# Supplementary Note: Point Mutations in a Minibinder Against a Copper Chaperone

The target is a copper chaperone from Anaerolineae; the sequence used may be one domain of it.

Target sequence: MRTVNWVVPDFHCHHCLSRITEALRDIKGVRLLRSDPTTHTLTIEGSGPEVLAFAKRHLAQAGYPVQSNHNFE

Starting binder sequence: SEERERARRRFIRQFRRFLRELRRLRRELRRKGGASARLESRFETLIDYVELSMEFVQEDEDFDEERVERIIRSIRAMIRELRNIVRSQ

Co-folded model of the target and the binder:
């Protein structure tokens, strides 16, 4: 299990959490551990990088794209 | 250990090669006009998978080399499938 801290710029308030949790519900091996709308961050636990990639994609499709990781440029 | 750090560098180089190939194939697909929403999503997911895999290898002092090798084989197979689709457009 690995934990990521993702910045989701469109996550501004706790009203968004139902959509975010619904976007992640069907992905086995992923769960939301913590959220902070003031920093626009989600703390997500995943079993590996593949399921976390699916999670990132599902969030984007729900309107909550994760900010790009520019360390790979 | 030095041996582990050499392996880490080799894996990171491989992941960077995968990213370059995926970006090139996606550009070629878009130029050919074959990019459906589903196919764009497959590229985006695989790019994220490569980036997250690379991040984990960079950050984990004790990464499992055998697991990383399995991930690389899986990504290579997925790139092969996408390459075949792009060529068929």
């Amino acid at each position: 299990m690995r934990t990521v801290n993702w910045v989701v710029p469109d996550f501004h308030c706790h009203h968004c959490l139902s959509r975010i949790t619904e976007a992640l519900r069907d992905i086995k091996g992923v769960r939301l551990l913590r959220s902070d709308p003031t920093t626009h961050t989600l703390t997500i636990e995943g079993s590996g990088p593949e399921v976390l990639a699916f999670a990132k994609r599902h969030l984007a499709q729900a309107g909550y794209p994760v900010q790009s990781n520019h360390n790979f440029e | 250990s030095e041996e582990r750090e050499r392996a880490r560098r080799r894996f990171i180089r491989q992941f960077r090669r995968f990213l370059r190939e995926l970006r090139r194939l996606r550009r070629e697909l878009r130029r050919k006009g074959g990019a459906s929403a589903r196919l764009e999503s497959r590229f985006e997911t695989l790019i994220d998978y490569v980036e997250l895999s690379m991040e984990f290898v960079q950050e984990d002092e004790d990464f499992d080399e055998e697991r990383v090798e399995r991930i690389i084989r899986s990504i290579r197979a997925m790139i092969r499938e996408l390459r075949n689709i792009v060529r068929s457009q």

All structures and binding outcomes in this document are computed from modelled interfaces; none is an experimental measurement.

## 1. Ile71Phe

Carrying Ile71Phe, the binder is predicted to attach to the target much less firmly. Ile71 lies on the binder's third helix, where its aliphatic side chain rests against the target's Pro49. With Phe71, the model finds no dependable placement for the binder. The likely reason is size: the flat aromatic ring is larger than the side chain this spot accommodates. The starting design remains the parent sequence.

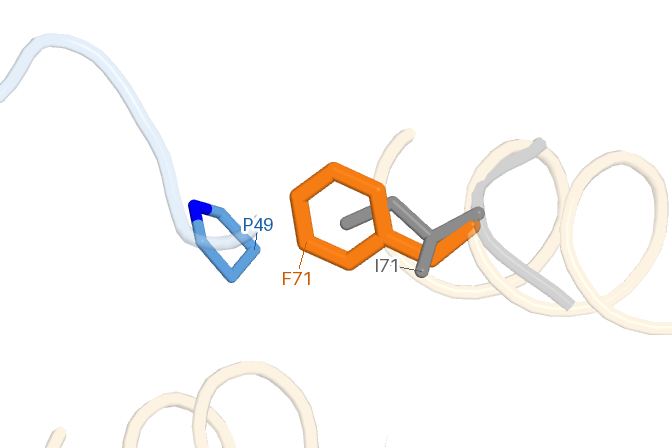
Close-up of Ile71Phe laid onto the earlier design's pose, with the old side chain in gray, the new one in orange and the target's Pro49 in blue. These views use one predicted model apiece and draw its polar contacts as dashes; the description keeps to bonds found in a majority of the models.

## 2. Arg67Phe

Now, when it comes to Arg67Phe, predicted binding to the target gets much worse. In the parent sequence, the side chain of Arg67, on helix 3, hydrogen-bonds to the backbone of the target's Ser47. Phenylalanine cannot form that bond, and the modelled complex no longer has a trustworthy pose. Loss of the polar contact probably contributes. The parent sequence is unchanged.

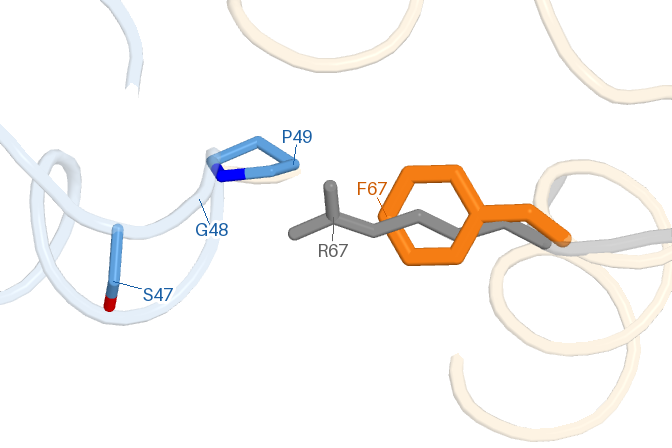
Close-up of Arg67Phe laid onto the earlier design's pose, with the target's Ser47, Gly48 and Pro49.

## 3. Asp48Asn

Asp48Asn, applied to this binder, is predicted to yield a far looser binder of the target. Asp48 sits on helix 2 against the target's Ala53 and Lys56. Asparagine is nearly the same size but uncharged, and the variant has no reliable modelled pose. This suggests that the negative charge matters beside the basic Lys56. The parent sequence stays as it was.

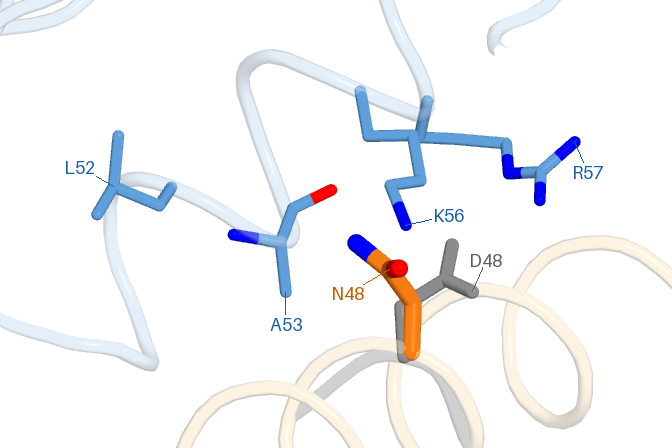
Close-up of Asp48Asn laid onto the earlier design's pose, with the target's Leu52, Ala53, Lys56 and Arg57.

## 4. Ser53Lys

After Ser53Lys, the predicted affinity for the target is much lower. Ser53, on helix 2, is a small residue lying against the target's Pro49. Lysine brings a long, charged chain to the same place, and the prediction loses any well-defined interface. Bulk, charge or both may be at fault; this variant alone cannot separate them. The mutation is not carried forward.

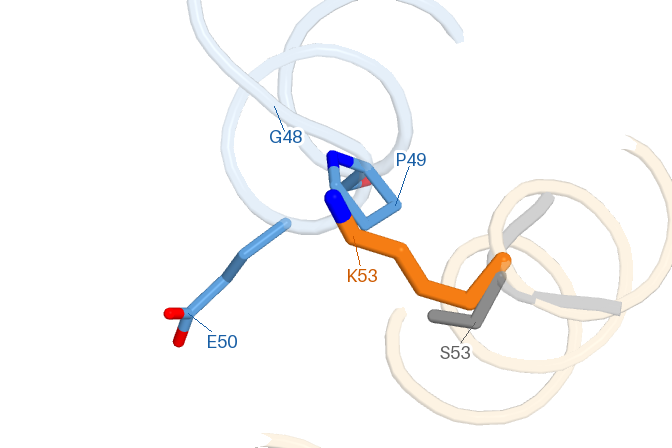
Close-up of Ser53Lys laid onto the earlier design's pose, with the target's Gly48, Pro49 and Glu50.

## 5. Tyr49Phe

Carrying Tyr49Phe, the binder is expected to hold the target much less firmly. Tyr49, on helix 2, contacts the target's Pro49 and Glu50. The mutation keeps the aromatic ring and removes only the hydroxyl, yet the model no longer settles on a dependable pose. The hydroxyl's polarity therefore seems to be useful here, although the listed contacts do not show how. The parent sequence is retained.

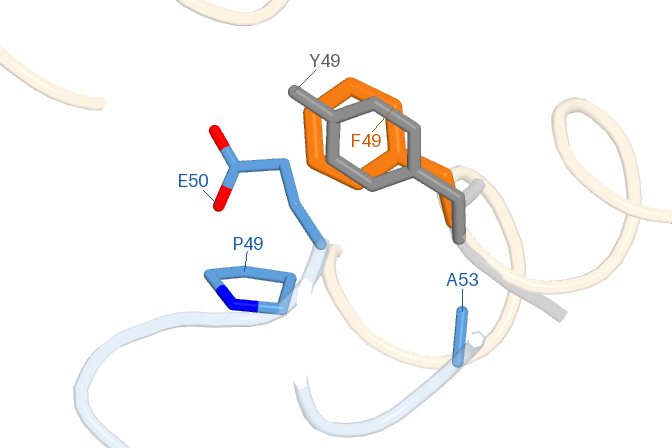
Close-up of Tyr49Phe, with the target's Pro49, Glu50 and Ala53.

## 6. Asp48Trp

Now, when it comes to Asp48Trp, binding is predicted to get much worse. This variant returns to the helix 2 position facing the target's Ala53 and Lys56, replacing a compact acid with a large, neutral aromatic residue. Again no convincing pose emerges. As with Asp48Asn, the negative charge is gone, which is the simplest inference covering both variants; the added bulk may also hurt. The parent sequence is unchanged.

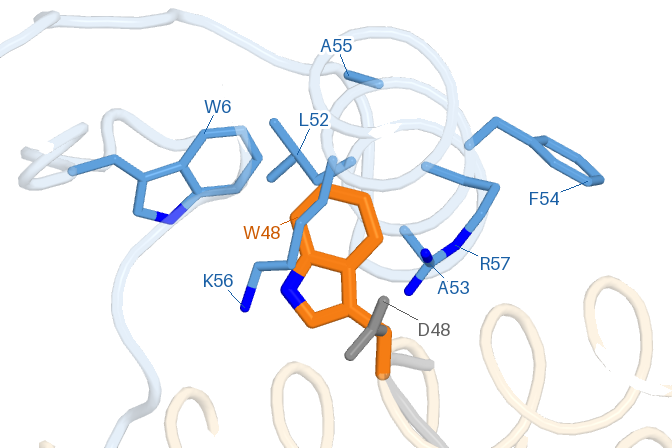
Close-up of Asp48Trp laid onto the earlier design's pose, with the target's Trp6, Leu52, Ala53, Phe54, Ala55, Lys56 and Arg57.

## 7. Phe56Ile

Phe56Ile, applied to this binder, is modelled as yielding a far looser binder of the target. Phe56, on helix 2, reaches four target residues: Arg2, Val4, Pro49 and Leu52. Isoleucine is also hydrophobic but smaller and not aromatic, and the predicted interface loses its definition. The broad ring probably fills this site in a way that isoleucine does not. The mutation is dropped.

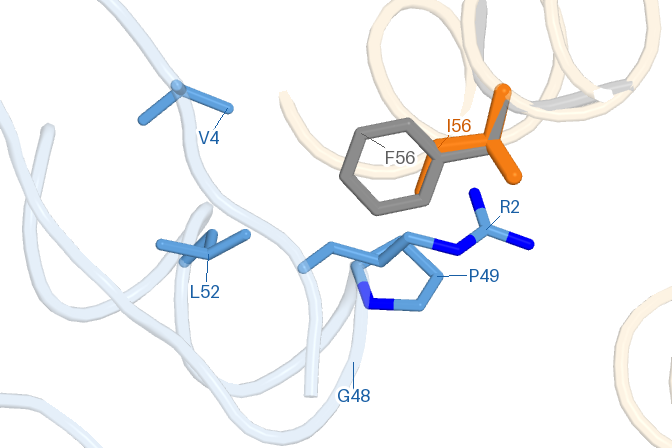
Close-up of Phe56Ile laid onto the earlier design's pose, with the target's Arg2, Val4, Gly48, Pro49 and Leu52.

## 8. Glu44Leu

After Glu44Leu, the predicted affinity for the target is higher. Glu44, on helix 2, touches the target's Arg57 and forms a salt bridge with it. Leu44 gives up the salt bridge but keeps the contact. The gain is not obvious from this exchange; one inference is that leucine suits the hydrocarbon part of the arginine side chain. The variant with Leu44 becomes the parent sequence.

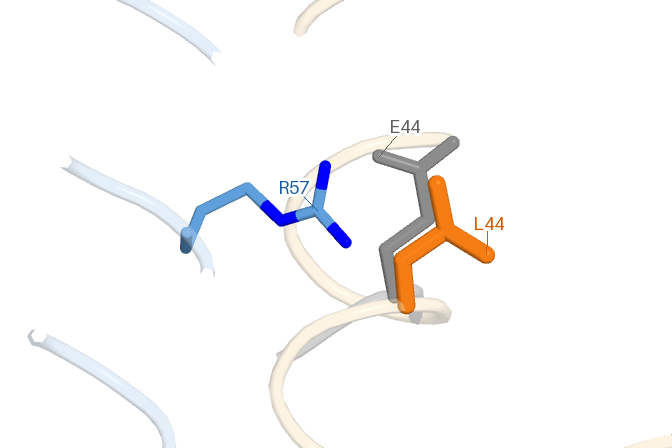
Close-up of Glu44Leu, with the target's Arg57.

## 9. Leu52Val

Carrying Leu52Val in addition to Leu44, the binder is predicted to attach much less firmly. Leu52, on helix 2, nestles among the target's Pro49, Leu52 and Ala53. Valine is hydrophobic too, but shorter, and the model offers no secure pose. The smaller side chain probably fills this nonpolar patch poorly. The Leu44 parent sequence stands.

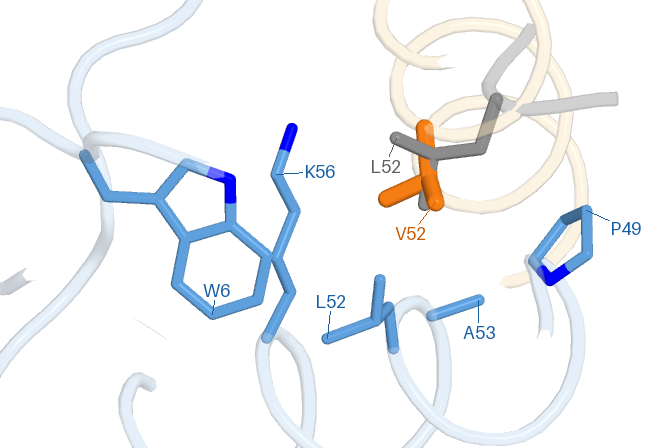
Close-up of Leu52Val, with the target's Trp6, Pro49, Leu52, Ala53 and Lys56.

## 10. Ser41Asn

Now, when it comes to Ser41Asn, predicted binding stays about where it was. Ser41, on helix 2, hydrogen-bonds to the target's Gln61 in the parent sequence; Asn41 makes only slight contact with it. Elsewhere, the salt bridge between the binder's Asp60 and the target's Arg2 also disappears. Since the outcome hardly moves, neither interaction appears decisive in this model. The parent sequence is kept.

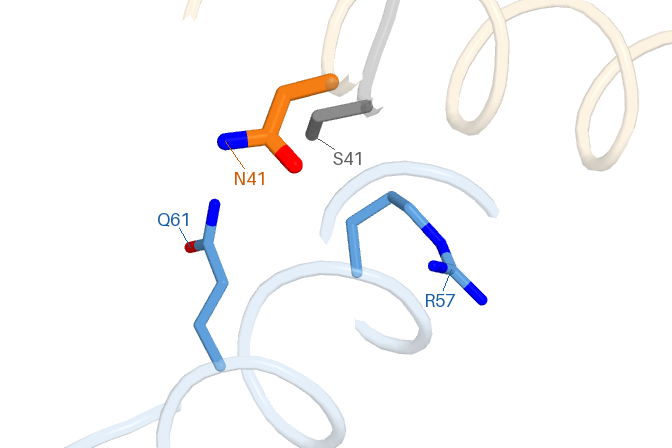
Close-up of Ser41Asn, with the target's Arg57 and Gln61.

## 11. Ser53Ile

Ser53Ile, applied to this binder, is expected to yield a far looser binder of the target. The position is again the small helix 2 residue beside the target's Pro49. Isoleucine is uncharged, unlike the lysine tried earlier, but it too leaves the model without a reliable pose. Both replacements are larger than serine, so limited space is the inference that fits both. The parent sequence does not change.

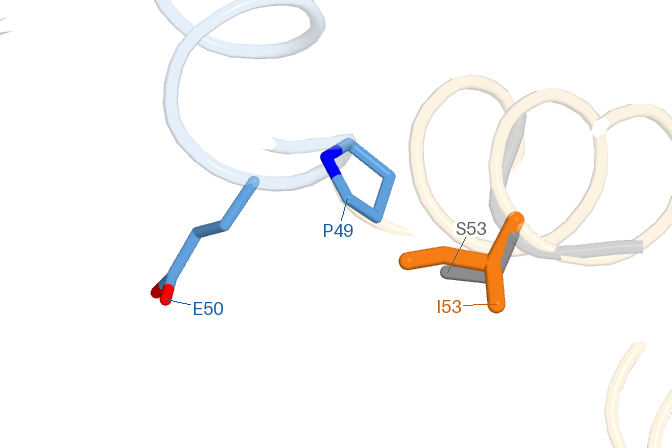
Close-up of Ser53Ile laid onto the earlier design's pose, with the target's Pro49 and Glu50.

## 12. Phe56Glu

After Phe56Glu, the predicted affinity for the target is much lower. The mutation puts a charged side chain where Phe56 meets the target's Arg2, Val4, Pro49 and Leu52. Arg2 could in principle attract an acid, but no dependable complex is modelled. Together with Phe56Ile, this suggests that the site needs a large aromatic side chain. Phe56 is retained.

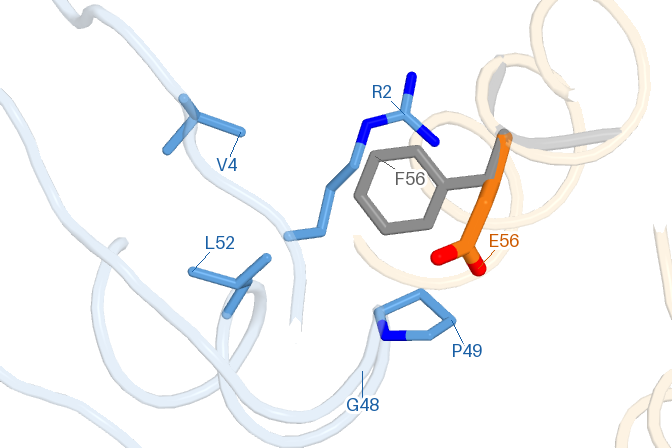
Close-up of Phe56Glu laid onto the earlier design's pose, with the target's Arg2, Val4, Gly48, Pro49 and Leu52.

## 13. Ser53Lys, with Leu44 in place

Carrying Ser53Lys, now alongside Leu44, the binder is again predicted to attach much less firmly. Ser53 still lies against the target's Pro49, and lysine still leaves the interface unresolved. The change at position 44 does not rescue it, in keeping with a site that has little room for a larger side chain. The parent sequence remains the one with Leu44 alone.

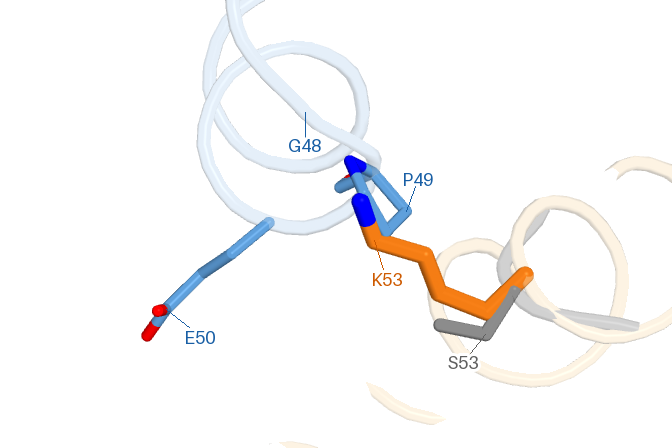
Close-up of Ser53Lys laid onto the earlier Leu44 design's pose, with the target's Gly48, Pro49 and Glu50.

## 14. Met78Lys

Now, when it comes to Met78Lys, predicted binding to the target gets better. Met78, on helix 3, has only a marginal contact with the target's Glu50. Lys78 forms a salt bridge with that residue, a natural pairing of opposite charges. The binder's Leu19 and Glu51 also gain contacts with the target's Phe72, so the new salt bridge may not account for the whole gain. Lys78 joins Leu44 in the parent sequence.

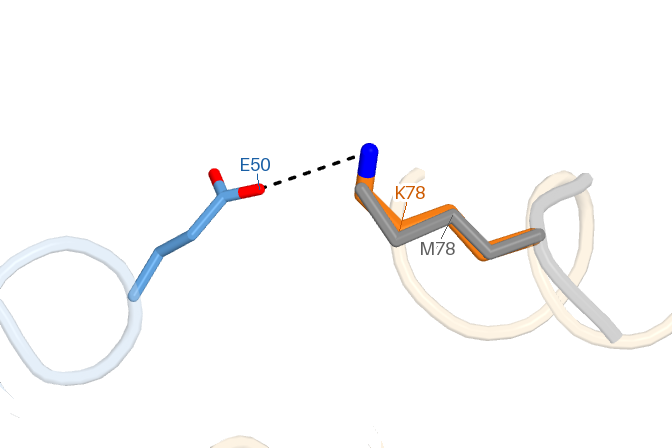
Close-up of Met78Lys, with the target's Glu50.

## 15. Leu52Glu

Leu52Glu, applied to this binder, is predicted to yield a far looser binder of the target. Leu52 occupies the nonpolar surface formed by the target's Pro49, Leu52 and Ala53. Glutamate places a negative charge there, and the modelled pose is no longer dependable. A charged group probably fits poorly among these neighbors. The parent sequence keeps Leu52.

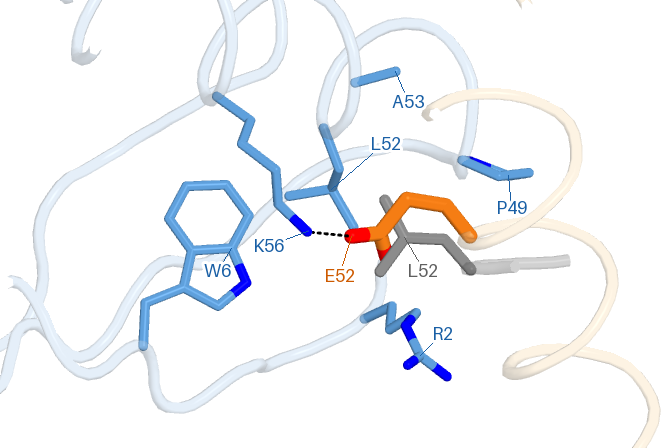
Close-up of Leu52Glu, with the target's Arg2, Trp6, Pro49, Leu52, Ala53 and Lys56.

## 16. Arg23Gln

After Arg23Gln, the predicted affinity for the target is about the same. Arg23, on helix 1, lies against the target's Phe72, and Gln23 preserves that contact. The positive charge therefore seems to add little here. The mutation is not carried forward.

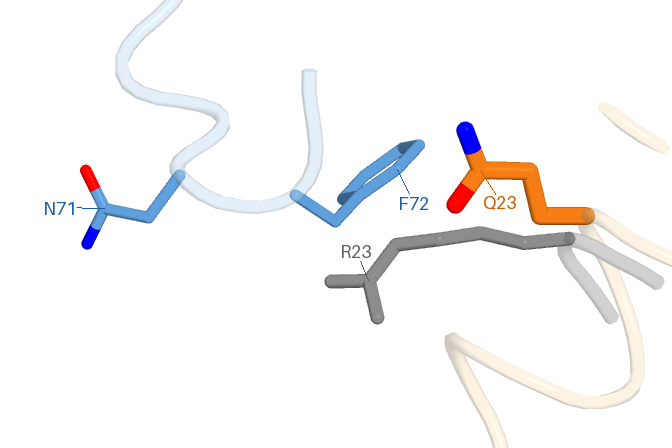
Close-up of Arg23Gln, with the target's Asn71 and Phe72.

## 17. Ser41Asn, with Leu44 and Lys78 in place

Carrying Ser41Asn, the binder is predicted to attach with about equal firmness. In this parent sequence, Ser41 has only faint contact with the target's Arg57 and Gln61, and Asn41 does no more. With so little interaction on either side of the change, a nearly level outcome is unsurprising. The parent sequence is left as it was.

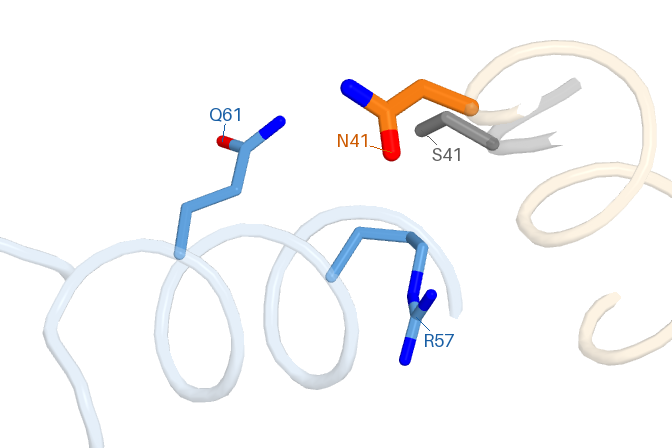
Close-up of Ser41Asn, with the target's Arg57 and Gln61.

## Final design

The best design overall is the starting sequence with two mutations, Glu44Leu and Met78Lys. It is predicted to bind far better than the starting design, with a confidently modelled interface.

Final binder sequence: SEERERARRRFIRQFRRFLRELRRLRRELRRKGGASARLESRFLTLIDYVELSMEFVQEDEDFDEERVERIIRSIRAKIRELRNIVRSQ

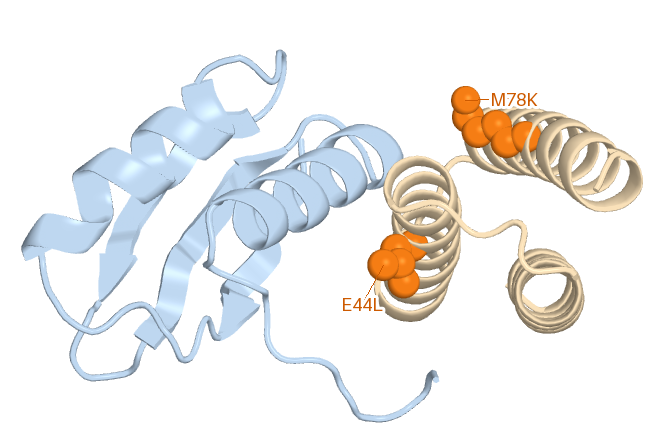
The whole final complex, with the target in pale blue, the binder in pale orange and the side chains that differ from the start as orange spheres.

## What this target wants from a binder

The predictions favor a binder whose second helix carries most of the interface, supported by helix 3. At the center, Phe56 and Leu52 cover the target's nonpolar patch around Pro49 and Leu52. Position 56 calls for a large aromatic side chain, since neither isoleucine nor glutamate serves. Position 52 calls for leucine's full length, since valine and glutamate both fail.

Around this center, the requirements are specific. Position 53 should stay small beside the target's Pro49. Position 48 should stay acidic near the target's Lys56 and Arg57; the final model shows a salt bridge from Asp48 to Arg57. Position 49 favors tyrosine over phenylalanine, position 71 favors isoleucine over phenylalanine, and position 67 favors arginine, which can reach the backbone of the target's Ser47.

Charge helps where it meets a partner. Lysine at position 78 suits the target's Glu50, though other contacts arrive with it. Yet a salt bridge is not always the better choice: opposite the target's Arg57, leucine at position 44 is predicted to outperform glutamate. Positions 23 and 41 tolerate the changes tried and offer little leverage.

What to avoid, on these predictions, is bulk at position 53, charge or shortened side chains at position 52, loss of the aromatic ring at position 56, and loss of the acid at position 48.